# Designing an antibody against a TfoX/Sxy family protein

The target is a TfoX/Sxy family protein from an unclassified Mesorhizobium, possibly a single domain of it. The binder is an antibody Fv, the paired heavy and light variable domains.

Target sequence: MVERLRAALGQRAFTEQKMFGGTCFMLNGNMLIGTSKRGLLVRVGKAAHETAAARPHARPMEMGGRAMEGYVHVAPEGTATEADLDSWLDLALAFVETLPPKSKPAKVAKKRM

Starting antibody: VH: QVQLVQSGAELKKPGSSVKVSCKASGYRIRTSIINWVKQAPGQGLEWIGRIIPAIGLPHYNQDFKDKATLTVDKSTNTAYMELSSLRSEDTAVYYCARQQQAGALDWGQGTLVTVSS VL: DIQMTQSPSTLSASVGDRVTITCKASENVDGWLSWYQQKPGKAPKLLIYGASTLYTGVPSRFSGSGSGTDFTLTISSLQPDDFATYYCGQGYEDPFTFGQGTKVEVK

The predicted pose of the binder on its target:
């Protein structure tokens, strides 16, 4: 998964952060996509949340039994093809590129999209 | 280079419609959010709405929800704005714009729509 | 809706002058404020985003400052290319809204 994301991101200025059980891809200091053995955590933003969570193999991300608005979990089947991965990456990029740059690991910003 | 290229000027009669195109060049439109802005002659800037091309999801300024329809064709890398029931007050330059960091806008060259009898 | 009010509406200046334009939001925009330059018959051009970050390729004589509701665009030494209309815009809350513009013209 990490190599597929690196290839799809290409020449974009991104960074990687090691997390327990996976890798978090950052764009301008904002979380973009997190990897794990269970699939992908995709940051889509509040505006796209409902539509994105309704896609095949996707569900709302939950932390401690609470939904994280603007984040969607995608099971490995949902990124089986490069077209499927590109579809999720495009949606995450569209949102995260609108965020102000950060110099530290992400806080969830309070804003509309 | 990354840019938005809009369709050419339009001369329309009252009651007709117009569809303005906005083609993304140098990147895939699906990786961005496209905004539309009106500027009437000698006037300021008025936000019409935006579309999320990756999912085809538009959102409108309430003042334009019965005037404008925003769409995207991902296969041609092009966003569209259709204006319906044209009136003389719709005479303006219409811009598409790529949304940047912190809600900043990077503008296409504009399309003049003139509504005249 | 968040109203954006610019001051002044028109400003007469000479080459070399320090020019200051203010923009006031009716509500806190959390630094989601941009400045644009527009010349007659041309599209607006992004100068500054995030209240104070200079956009790529914009001359360093342009600067932005402010937070919350009160923002300032400064041109440290006005050049002939800087005679134009300037707009502030907020992208914090829908609908996106803009100031009415400030025309900077030859004194």
């Amino acid at each position: 998964m990490v190599e597929r994301l690196r290839a799809a991101l290409g020449q974009r200025a991104f960074t990687e952060q090691k997390m327990f059980g996976g890798t978090c891809f950052m764009l301008n200091g904002n979380m973009l996509i997190g990897t794990s053995k269970r699939g992908l955590l995709v940051r889509v933003g509040k505006a796209a949340h409902e539509t994105a969570a309704a896609r095949p193999h996707a569900r709302p991300m939950e932390m401690g039994g609470r939904a994280m608005e603007g984040y969607v979990h995608v099971a490995p089947e949902g990124t089986a093809t490069e077209a499927d991965l590109d579809s999720w990456l495009d949606l995450a990029l569209a949102f995260v590129e609108t965020l102000p740059p950060k110099s530290k690991p992400a806080k969830v910003a309070k804003k509309r999209m | 280079q990354v840019q938005l290229v809009q369709s050419g000027a339009e001369l329309k009669k009252p009651g007709s419609s117009v569809k303005v195109s906005c083609k993304a060049s140098g990147y895939r439109i699906r990786t961005s959010i496209i905004n539309w802005v009106k500027q009437a002659p000698g006037q300021g800037l008025e936000w019409i709405g935006r579309i999320i091309p990756a999912i085809g999801l538009p959102h409108y300024n309430q003042d334009f929800k019965d005037k404008a329809t925003l769409t995207v064709d991902k296969s041609t890398n092009t966003a569209y704005m259709e204006l319906s029931s044209l009136r003389s007050e719709d005479t303006a330059v219409y811009y598409c714009a790529r949304q940047q960091q912190a809600g900043a806008l990077d503008w296409g060259q504009g399309t003049l729509v003139t509504v005249s009898s | 809706d968040i109203q954006m009010t610019q001051s002044p509406s028109t400003l007469s200046a000479s080459v070399g002058d320090r020019v200051t334009i203010t923009c006031k939001a009716s509500e806190n925009v959390d630094g989601w404020l941009s400045w644009y330059q527009q010349k007659p018959g041309k599209a607006p051009k992004l100068l500054i985003y995030g209240a104070s970050t200079l956009y790529t390729g914009v001359p360093s004589r342009f600067s932005g400052s402010g937070s919350g509701t009160d923002f300032t665009l400064t041109i440290s030494s006005l050049q002939p290319d800087d005679f134009a209309t300037y707009y502030c815009g907020q992208g914090y809350e829908d609908p996106f809204t803009f100031g009415q513009g400030t025309k900077v013209e030859v004194k």

The site centers on a helical stretch from Asp86 to Thr98 and the loop after it, Leu99 to Pro101. Ala47, Ala48 and Thr51 form a neighboring helical patch. The surface mixes acidic side chains with small or nonpolar ones.

Antibody residues carry H: for the heavy chain or L: for the light chain, and target residues have no prefix. Numbering runs sequentially along each chain, not by an antibody scheme. Every structure and outcome here is computed, and none is a measurement. Each mutant is built from and compared with the parent sequence, the best design up to that point.

## H:Thr31Ser, H:Gln99Met and H:Gln100Lys

Problem: H:Thr31, in CDR-H1, rests against Asp90 and Leu93. In CDR-H3, H:Gln99 packs against Thr98, while H:Gln100 only grazes Glu97 and Thr98. What happens when they become serine, methionine and lysine?

Solution: Computed binding goes up, and all three changes enter the parent sequence. The new residues keep the old contacts, and backbone hydrogen bonds form from H:Ser31 to Ala94 and from H:Gln101 to Glu97. The loops may sit more snugly, though no single change can take the credit.

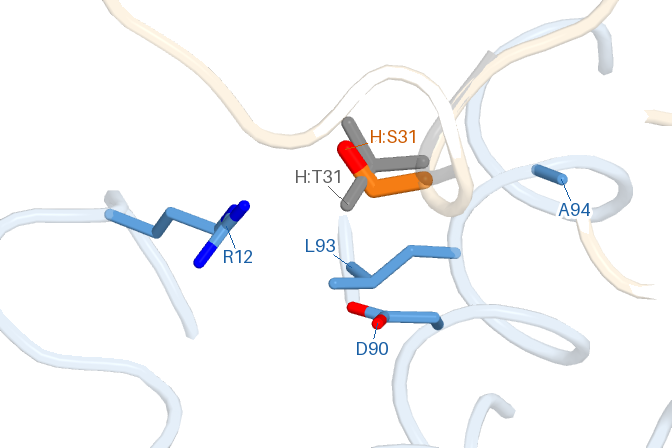
H:Thr31Ser beside Arg12, Asp90, Leu93 and Ala94, with the old side chain gray, the new one orange and target residues blue. The close-ups each come from a single predicted structure, whose polar contacts are dashed; only those that persist from model to model count as bonds in the text.

## H:Met99Arg

Problem: H:Met99 lies against Thr98. How does a long, positively charged arginine compare?

Solution: The change is predicted to boost binding and is carried forward. H:Arg99 also lies against Thr98, so the contacts do not explain the gain. Its charge may suit an acidic helix, but no new salt bridge appears.

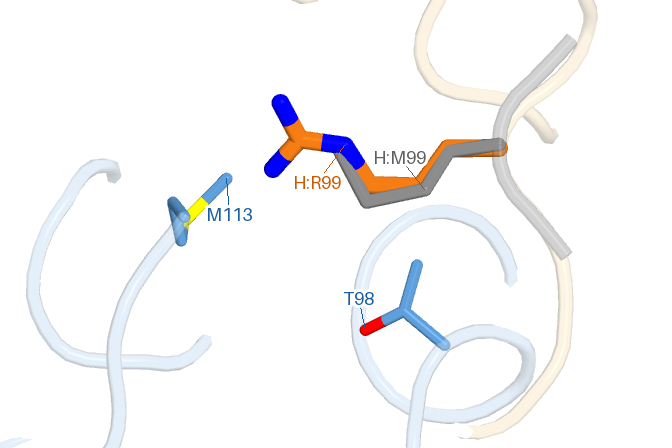
H:Met99Arg with Thr98 and Met113.

## H:Arg50Phe, L:Tyr49Phe and L:Tyr92Lys

Problem: H:Arg50, in CDR-H2, brushes Ala47. Neither L:Tyr49 in the framework nor L:Tyr92 in CDR-L3 steadily touches the target. What do two phenylalanines and a lysine do here?

Solution: The prediction is about level, so the parent sequence stays. H:Phe50 still only brushes Ala47, and L:Lys92 finds no partner. L:Phe49 reaches Pro101, H:Ile52 meets Ala47 and Ala48, and H:Ala102 meets Pro100, while L:Trp32 loses Thr98. Extra contacts do not guarantee a better prediction.

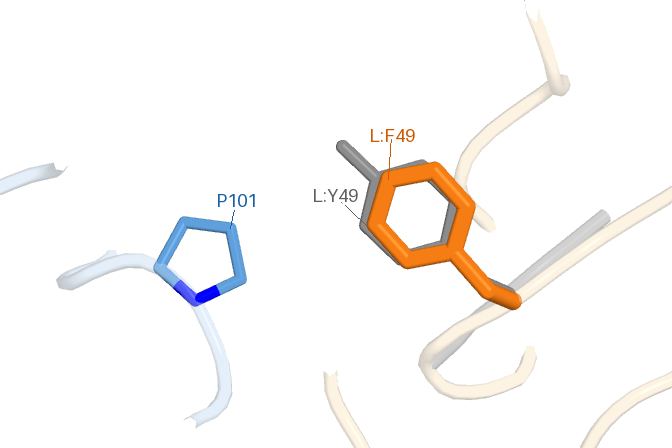
L:Tyr49Phe next to Pro101.

## H:Leu57Pro

Problem: H:Leu57, in CDR-H2, makes only glancing contact with Ala47. What follows from putting proline there?

Solution: The modelled interface deteriorates sharply, and the mutant is dropped. H:Pro57 has no steady target contact. Losing such a light touch hardly explains the result, so leucine may help shape the loop, where H:Ala54 and H:Ile55 meet the target.

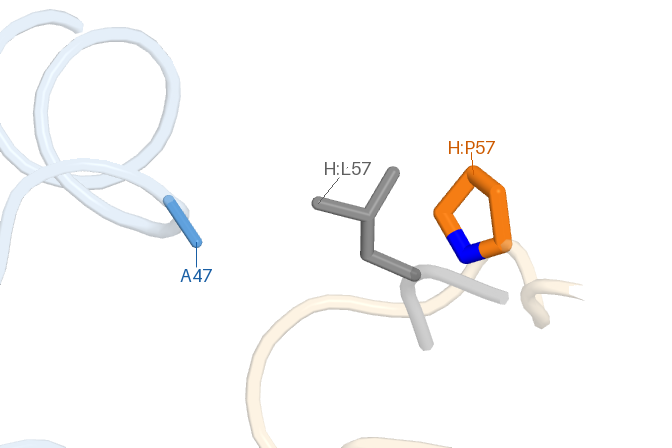
H:Leu57Pro near Ala47.

## H:Arg99Met, H:Lys100Arg and H:Ala102Tyr

Problem: H:Arg99 packs against Thr98, H:Lys100 skims Glu97 and Thr98, and H:Ala102 forms a backbone hydrogen bond with Thr98. How does CDR-H3 fare with methionine, arginine and tyrosine in their places?

Solution: Computed binding hardly moves, and nothing is kept. Those contacts persist, H:Tyr102 adds packing against Pro100 and Pro101, and L:Trp32 loses Thr98. Since methionine alone trails arginine at H:99, the other changes may be offsetting its cost.

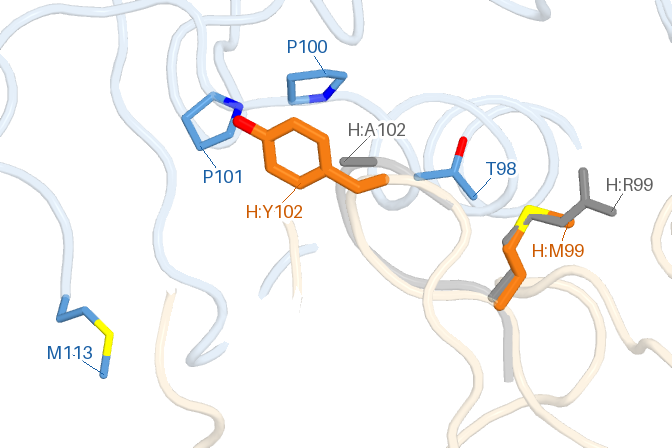
H:Ala102Tyr and H:Arg99Met with Thr98, Pro100, Pro101 and Met113.

## L:Tyr92Glu

Problem: L:Tyr92 has no lasting contact with the target. Does a negative charge here make a difference?

Solution: The change is computed to be roughly neutral and is not adopted. L:Glu92 has no steady partner either, which may be why it matters so little. Elsewhere, H:Ala102 touches Pro100 and H:Gly103 gains a backbone hydrogen bond with Thr98, without a clear benefit.

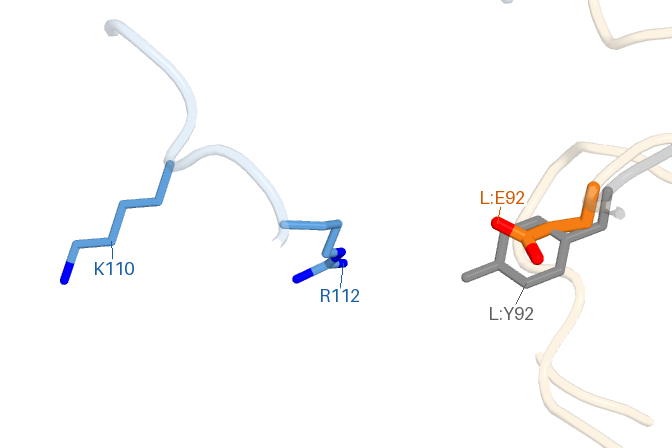
L:Tyr92Glu with Lys110 and Arg112.

## H:Leu57Gly, H:Arg99Lys and L:Tyr92Phe

Problem: H:Leu57 grazes Ala47, H:Arg99 rests on Thr98, and L:Tyr92 has no steady partner. What is the effect of glycine, lysine and phenylalanine together?

Solution: This mutant comes out far behind in the prediction and is discarded. H:Lys99 keeps Thr98, while H:Gly57 and L:Phe92 make no steady contact. H:Ser31 gains a hydrogen bond to Arg12, but H:Ile33 loses Ala94, H:Ile55 loses Leu91 and L:Trp32 loses Leu99. Given the proline result, removing H:Leu57 is a plausible cause, though it is not isolated here.

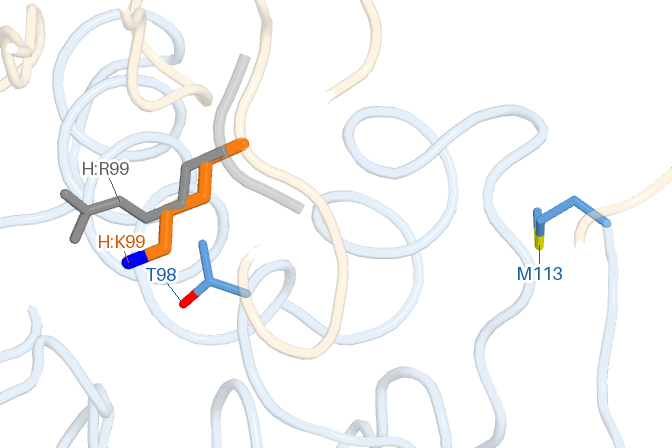
H:Arg99Lys with Thr98 and Met113.

## H:Leu57Ile

Problem: H:Leu57 sits just within reach of Ala47. Is isoleucine, with the same atoms branched differently, interchangeable with it?

Solution: The swap is predicted to diminish binding, so leucine stays. H:Ile57 does pack against Thr51, and the contacts leave the decline unexplained. With proline and glycine in mind, the loop may depend on leucine's particular shape and backbone preferences.

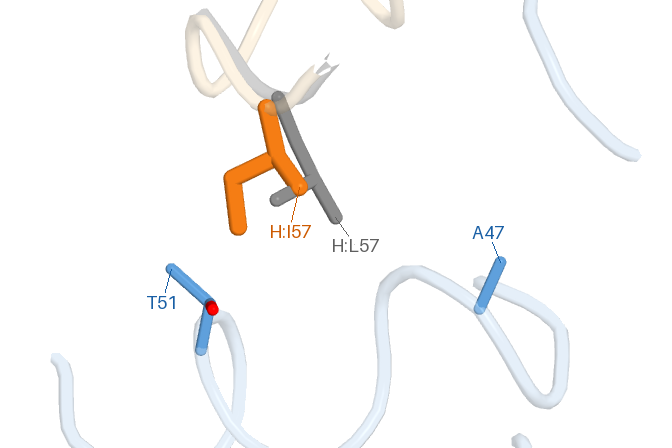
H:Leu57Ile with Ala47 and Thr51.

## L:Asp94Trp

Problem: L:Asp94, in CDR-L3, makes no steady contact with the target. What does a large aromatic side chain do in its place?

Solution: Computed binding goes down steeply, and the change is rejected. The antibody can no longer be placed on the target with confidence. The contacts offer no explanation, although lost charge or added bulk could disturb the neighboring loops.

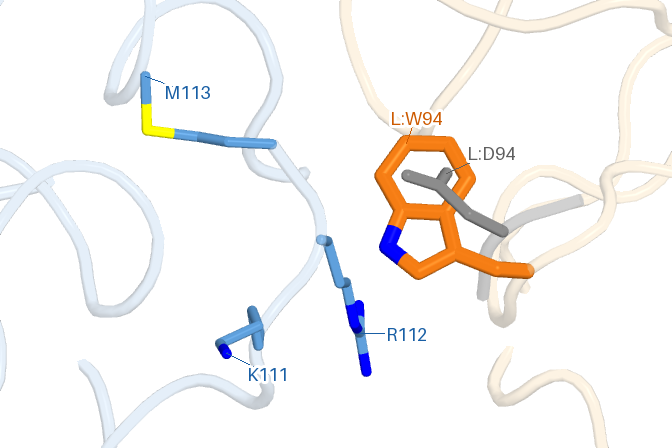
L:Asp94Trp with Lys111, Arg112 and Met113.

## H:Arg99Trp, L:Tyr49Phe and L:Tyr92Phe

Problem: H:Arg99 lies against Thr98, and neither light-chain tyrosine steadily engages the target. How does a more hydrophobic trio perform?

Solution: The combination is computed to be unfavorable and is set aside. H:Trp99 keeps Thr98, L:Phe49 reaches Pro101 and L:Phe92 remains without a partner. H:Ala102 gains Pro100 as L:Trp32 loses Thr98. Giving up arginine may be the cost, but the three effects cannot be separated.

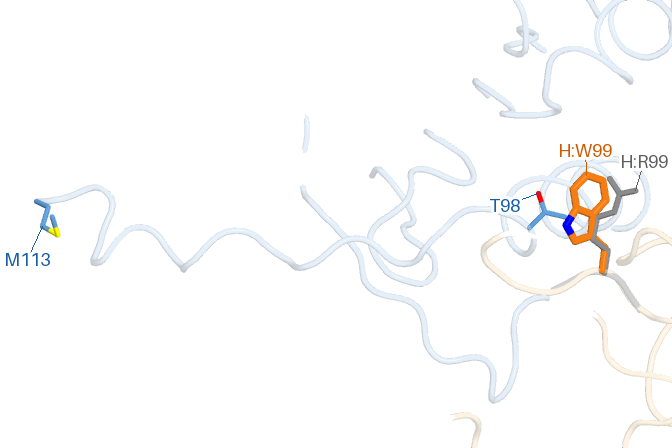
H:Arg99Trp with Thr98 and Met113.

## H:Ala54Phe

Problem: H:Ala54, in CDR-H2, sets its methyl group against Leu91. How does a phenyl ring fare beside this nonpolar partner?

Solution: The change is computed to be strongly unfavorable, and alanine remains. No reliable bound arrangement emerges. The loop probably sits too close to the helix to fit a ring, however well the chemistry matches.

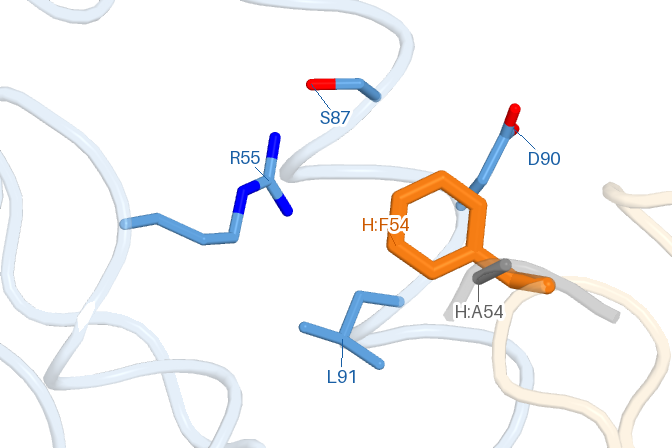
H:Ala54Phe with Arg55, Ser87, Asp90 and Leu91.

## H:Ala54Val, H:Arg99Gln and H:Ala102Gly

Problem: H:Ala54 touches Leu91, while H:Arg99 and the backbone of H:Ala102 engage Thr98. What happens with valine, glutamine and glycine at these positions?

Solution: The mutant falls well behind in the prediction and is not retained. Its placement on the target is uncertain. Valine may crowd the helix, as phenylalanine seems to, but losing arginine or loosening CDR-H3 with glycine could also contribute.

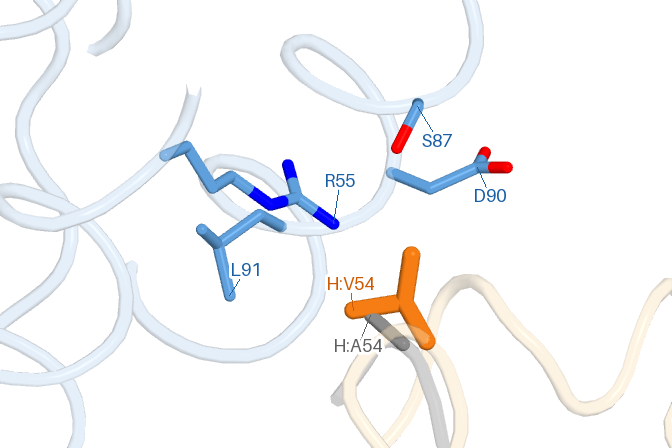
H:Ala54Val with Arg55, Ser87, Asp90 and Leu91.

## H:Arg28Asn, H:Arg98His and L:Glu93Gln

Problem: H:Arg28 forms a salt bridge with Asp90, and H:Arg98 forms one with Glu97. L:Glu93 has no steady target contact. What if all three become largely uncharged?

Solution: The modelled interface deteriorates badly, leaving the parent sequence in place. There is no dependable model of the complex. Asparagine and histidine are shorter than arginine and poor substitutes for its charge, so losing the salt bridges is a likely cause, with each change's share unknown.

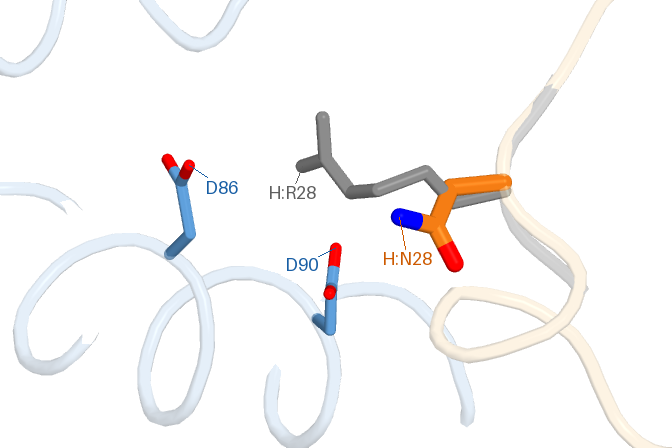
H:Arg28Asn with Asp86 and Asp90, the mutant superimposed on the parent's pose.

## H:Ile33Gln

Problem: H:Ile33, in CDR-H1, packs against Ala94. How does a polar glutamine compare?

Solution: Computed binding goes down, and isoleucine is retained. H:Gln33 makes a hydrogen bond to the backbone of Ala94 in place of the packing, and L:Trp32 loses Thr98. The polar bond apparently does not repay the loss of a nonpolar fit.

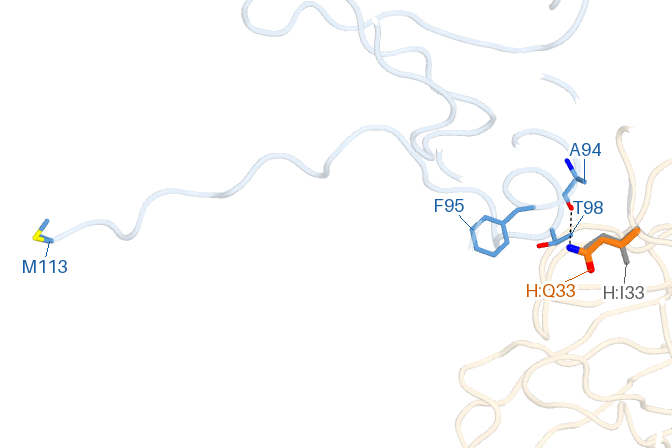
H:Ile33Gln with Ala94, Phe95, Thr98 and Met113.

## H:Arg28Lys

Problem: H:Arg28, in CDR-H1, pairs its charge with Asp90. What changes when lysine supplies the positive charge?

Solution: Predicted binding is essentially unchanged, and the parent sequence keeps arginine. H:Lys28 only grazes Asp90, and H:Ser31 loses its packing there. This particular salt bridge seems dispensable, perhaps because the charge remains nearby and H:Arg30 also pairs with Asp90.

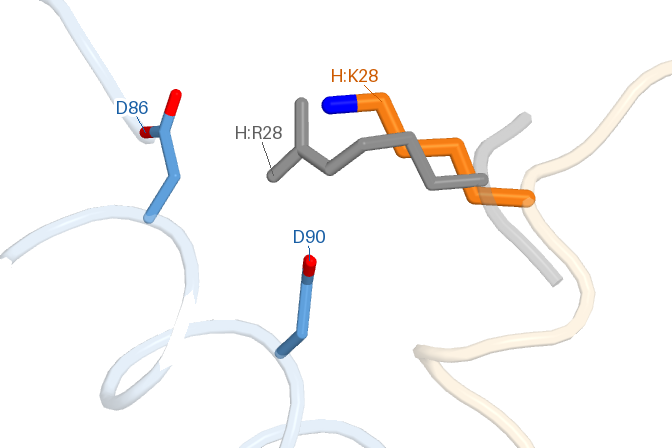
H:Arg28Lys with Asp86 and Asp90.

## H:Ile33Ser

Problem: H:Ile33 covers the small side chain of Ala94. What does a much shorter serine do here?

Solution: It is predicted to diminish binding severely and is discarded. The antibody no longer settles into a convincing position. Like glutamine, serine is polar, and it may also leave a gap. Together they suggest that this spot needs hydrophobic bulk.

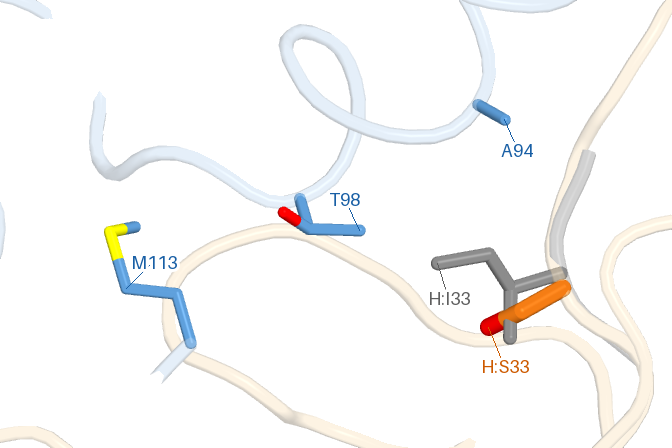
H:Ile33Ser with Ala94, Thr98 and Met113.

## H:Ala102Trp

Problem: H:Ala102 engages Thr98 through a backbone hydrogen bond. What happens when its methyl side chain becomes tryptophan?

Solution: The mutant comes out ahead in the prediction and becomes the parent sequence. H:Trp102 keeps the backbone bond and packs against Pro100 and Pro101, while H:Gln101 gains a hydrogen bond to the backbone of Leu99. Proline rings often stack well against aromatic faces, which likely helps. Tyrosine reaches the same prolines in a mutant with no net gain, but its companion changes prevent a direct comparison.

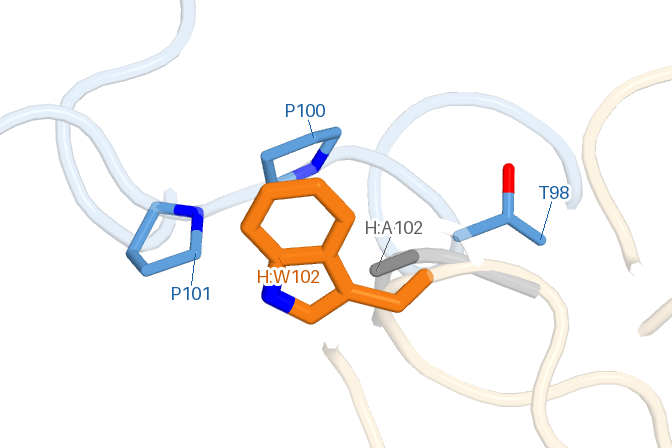
H:Ala102Trp with Thr98, Pro100 and Pro101.

## H:Gln101Met

Problem: H:Gln101 packs against Pro101 and hydrogen bonds to the backbones of Glu97 and Leu99. How does nonpolar methionine compare?

Solution: The modelled interface holds about steady, and glutamine stays. H:Met101 keeps Pro101 and the backbone bond with Glu97, loses the bond to Leu99, and adds packing against Asn28. The gain and loss may roughly cancel.

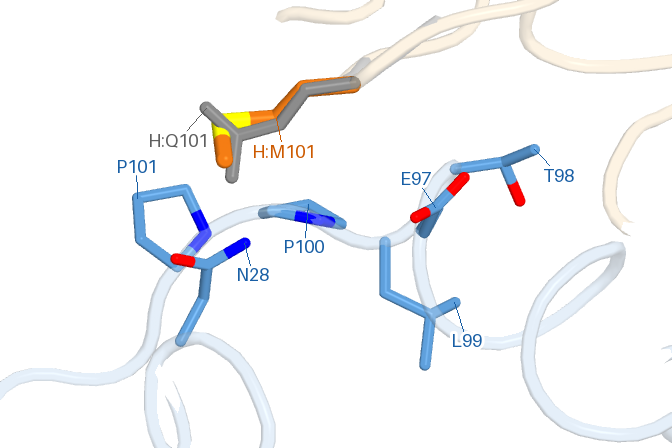
H:Gln101Met with Asn28, Glu97, Thr98, Leu99, Pro100 and Pro101.

## The resulting design

The best design carries H:Thr31Ser, H:Gln99Arg, H:Gln100Lys and H:Ala102Trp, with the light chain unchanged. It comes out far ahead of the starting antibody in the prediction, and its interface is modelled with confidence.

Final antibody: VH: QVQLVQSGAELKKPGSSVKVSCKASGYRIRSSIINWVKQAPGQGLEWIGRIIPAIGLPHYNQDFKDKATLTVDKSTNTAYMELSSLRSEDTAVYYCARRKQWGALDWGQGTLVTVSS VL: DIQMTQSPSTLSASVGDRVTITCKASENVDGWLSWYQQKPGKAPKLLIYGASTLYTGVPSRFSGSGSGTDFTLTISSLQPDDFATYYCGQGYEDPFTFGQGTKVEVK

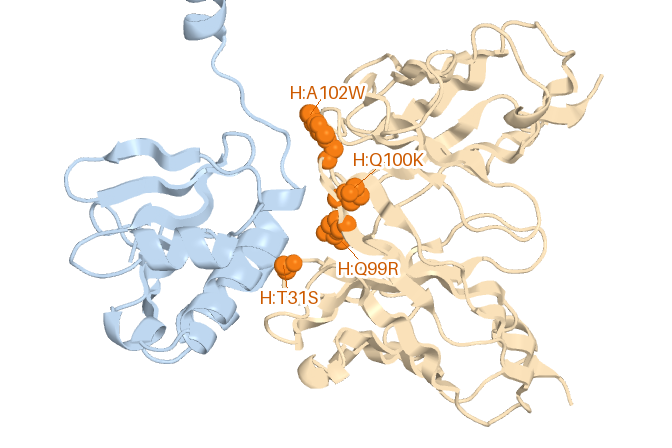
The whole final complex, with the target pale blue, the antibody pale orange and side chains that differ from the start as orange spheres.

## What this target wants from a binder

Along the main helix, the predictions favor positive charge near Asp90, supplied by H:Arg28 and H:Arg30, with lysine tolerated at H:28. They favor a hydrophobic H:Ile33 over Ala94 and a small H:Ala54 against Asp90 and Leu91. H:Ser31 lies along this helix, while H:Ile55 links Leu91 to Ala48 and Thr51.

Where the helix ends, the predictions favor arginine at H:99 against Thr98 and tryptophan at H:102 against Pro100 and Pro101. Backbone hydrogen bonds from H:101 and H:102 hold CDR-H3 to Glu97 and Thr98, and H:101 accepts either glutamine or methionine. L:Trp32 covers Leu99 and Pro100.

The predictions argue against bulk at H:54, polar residues at H:33, replacing H:Leu57, and tryptophan at L:94, even though those last two positions have little or no target contact. They also favor keeping H:Arg28 and H:Arg98 from losing their charges together, although the bridge from H:Arg98 to Glu97 is not among the final model's contacts.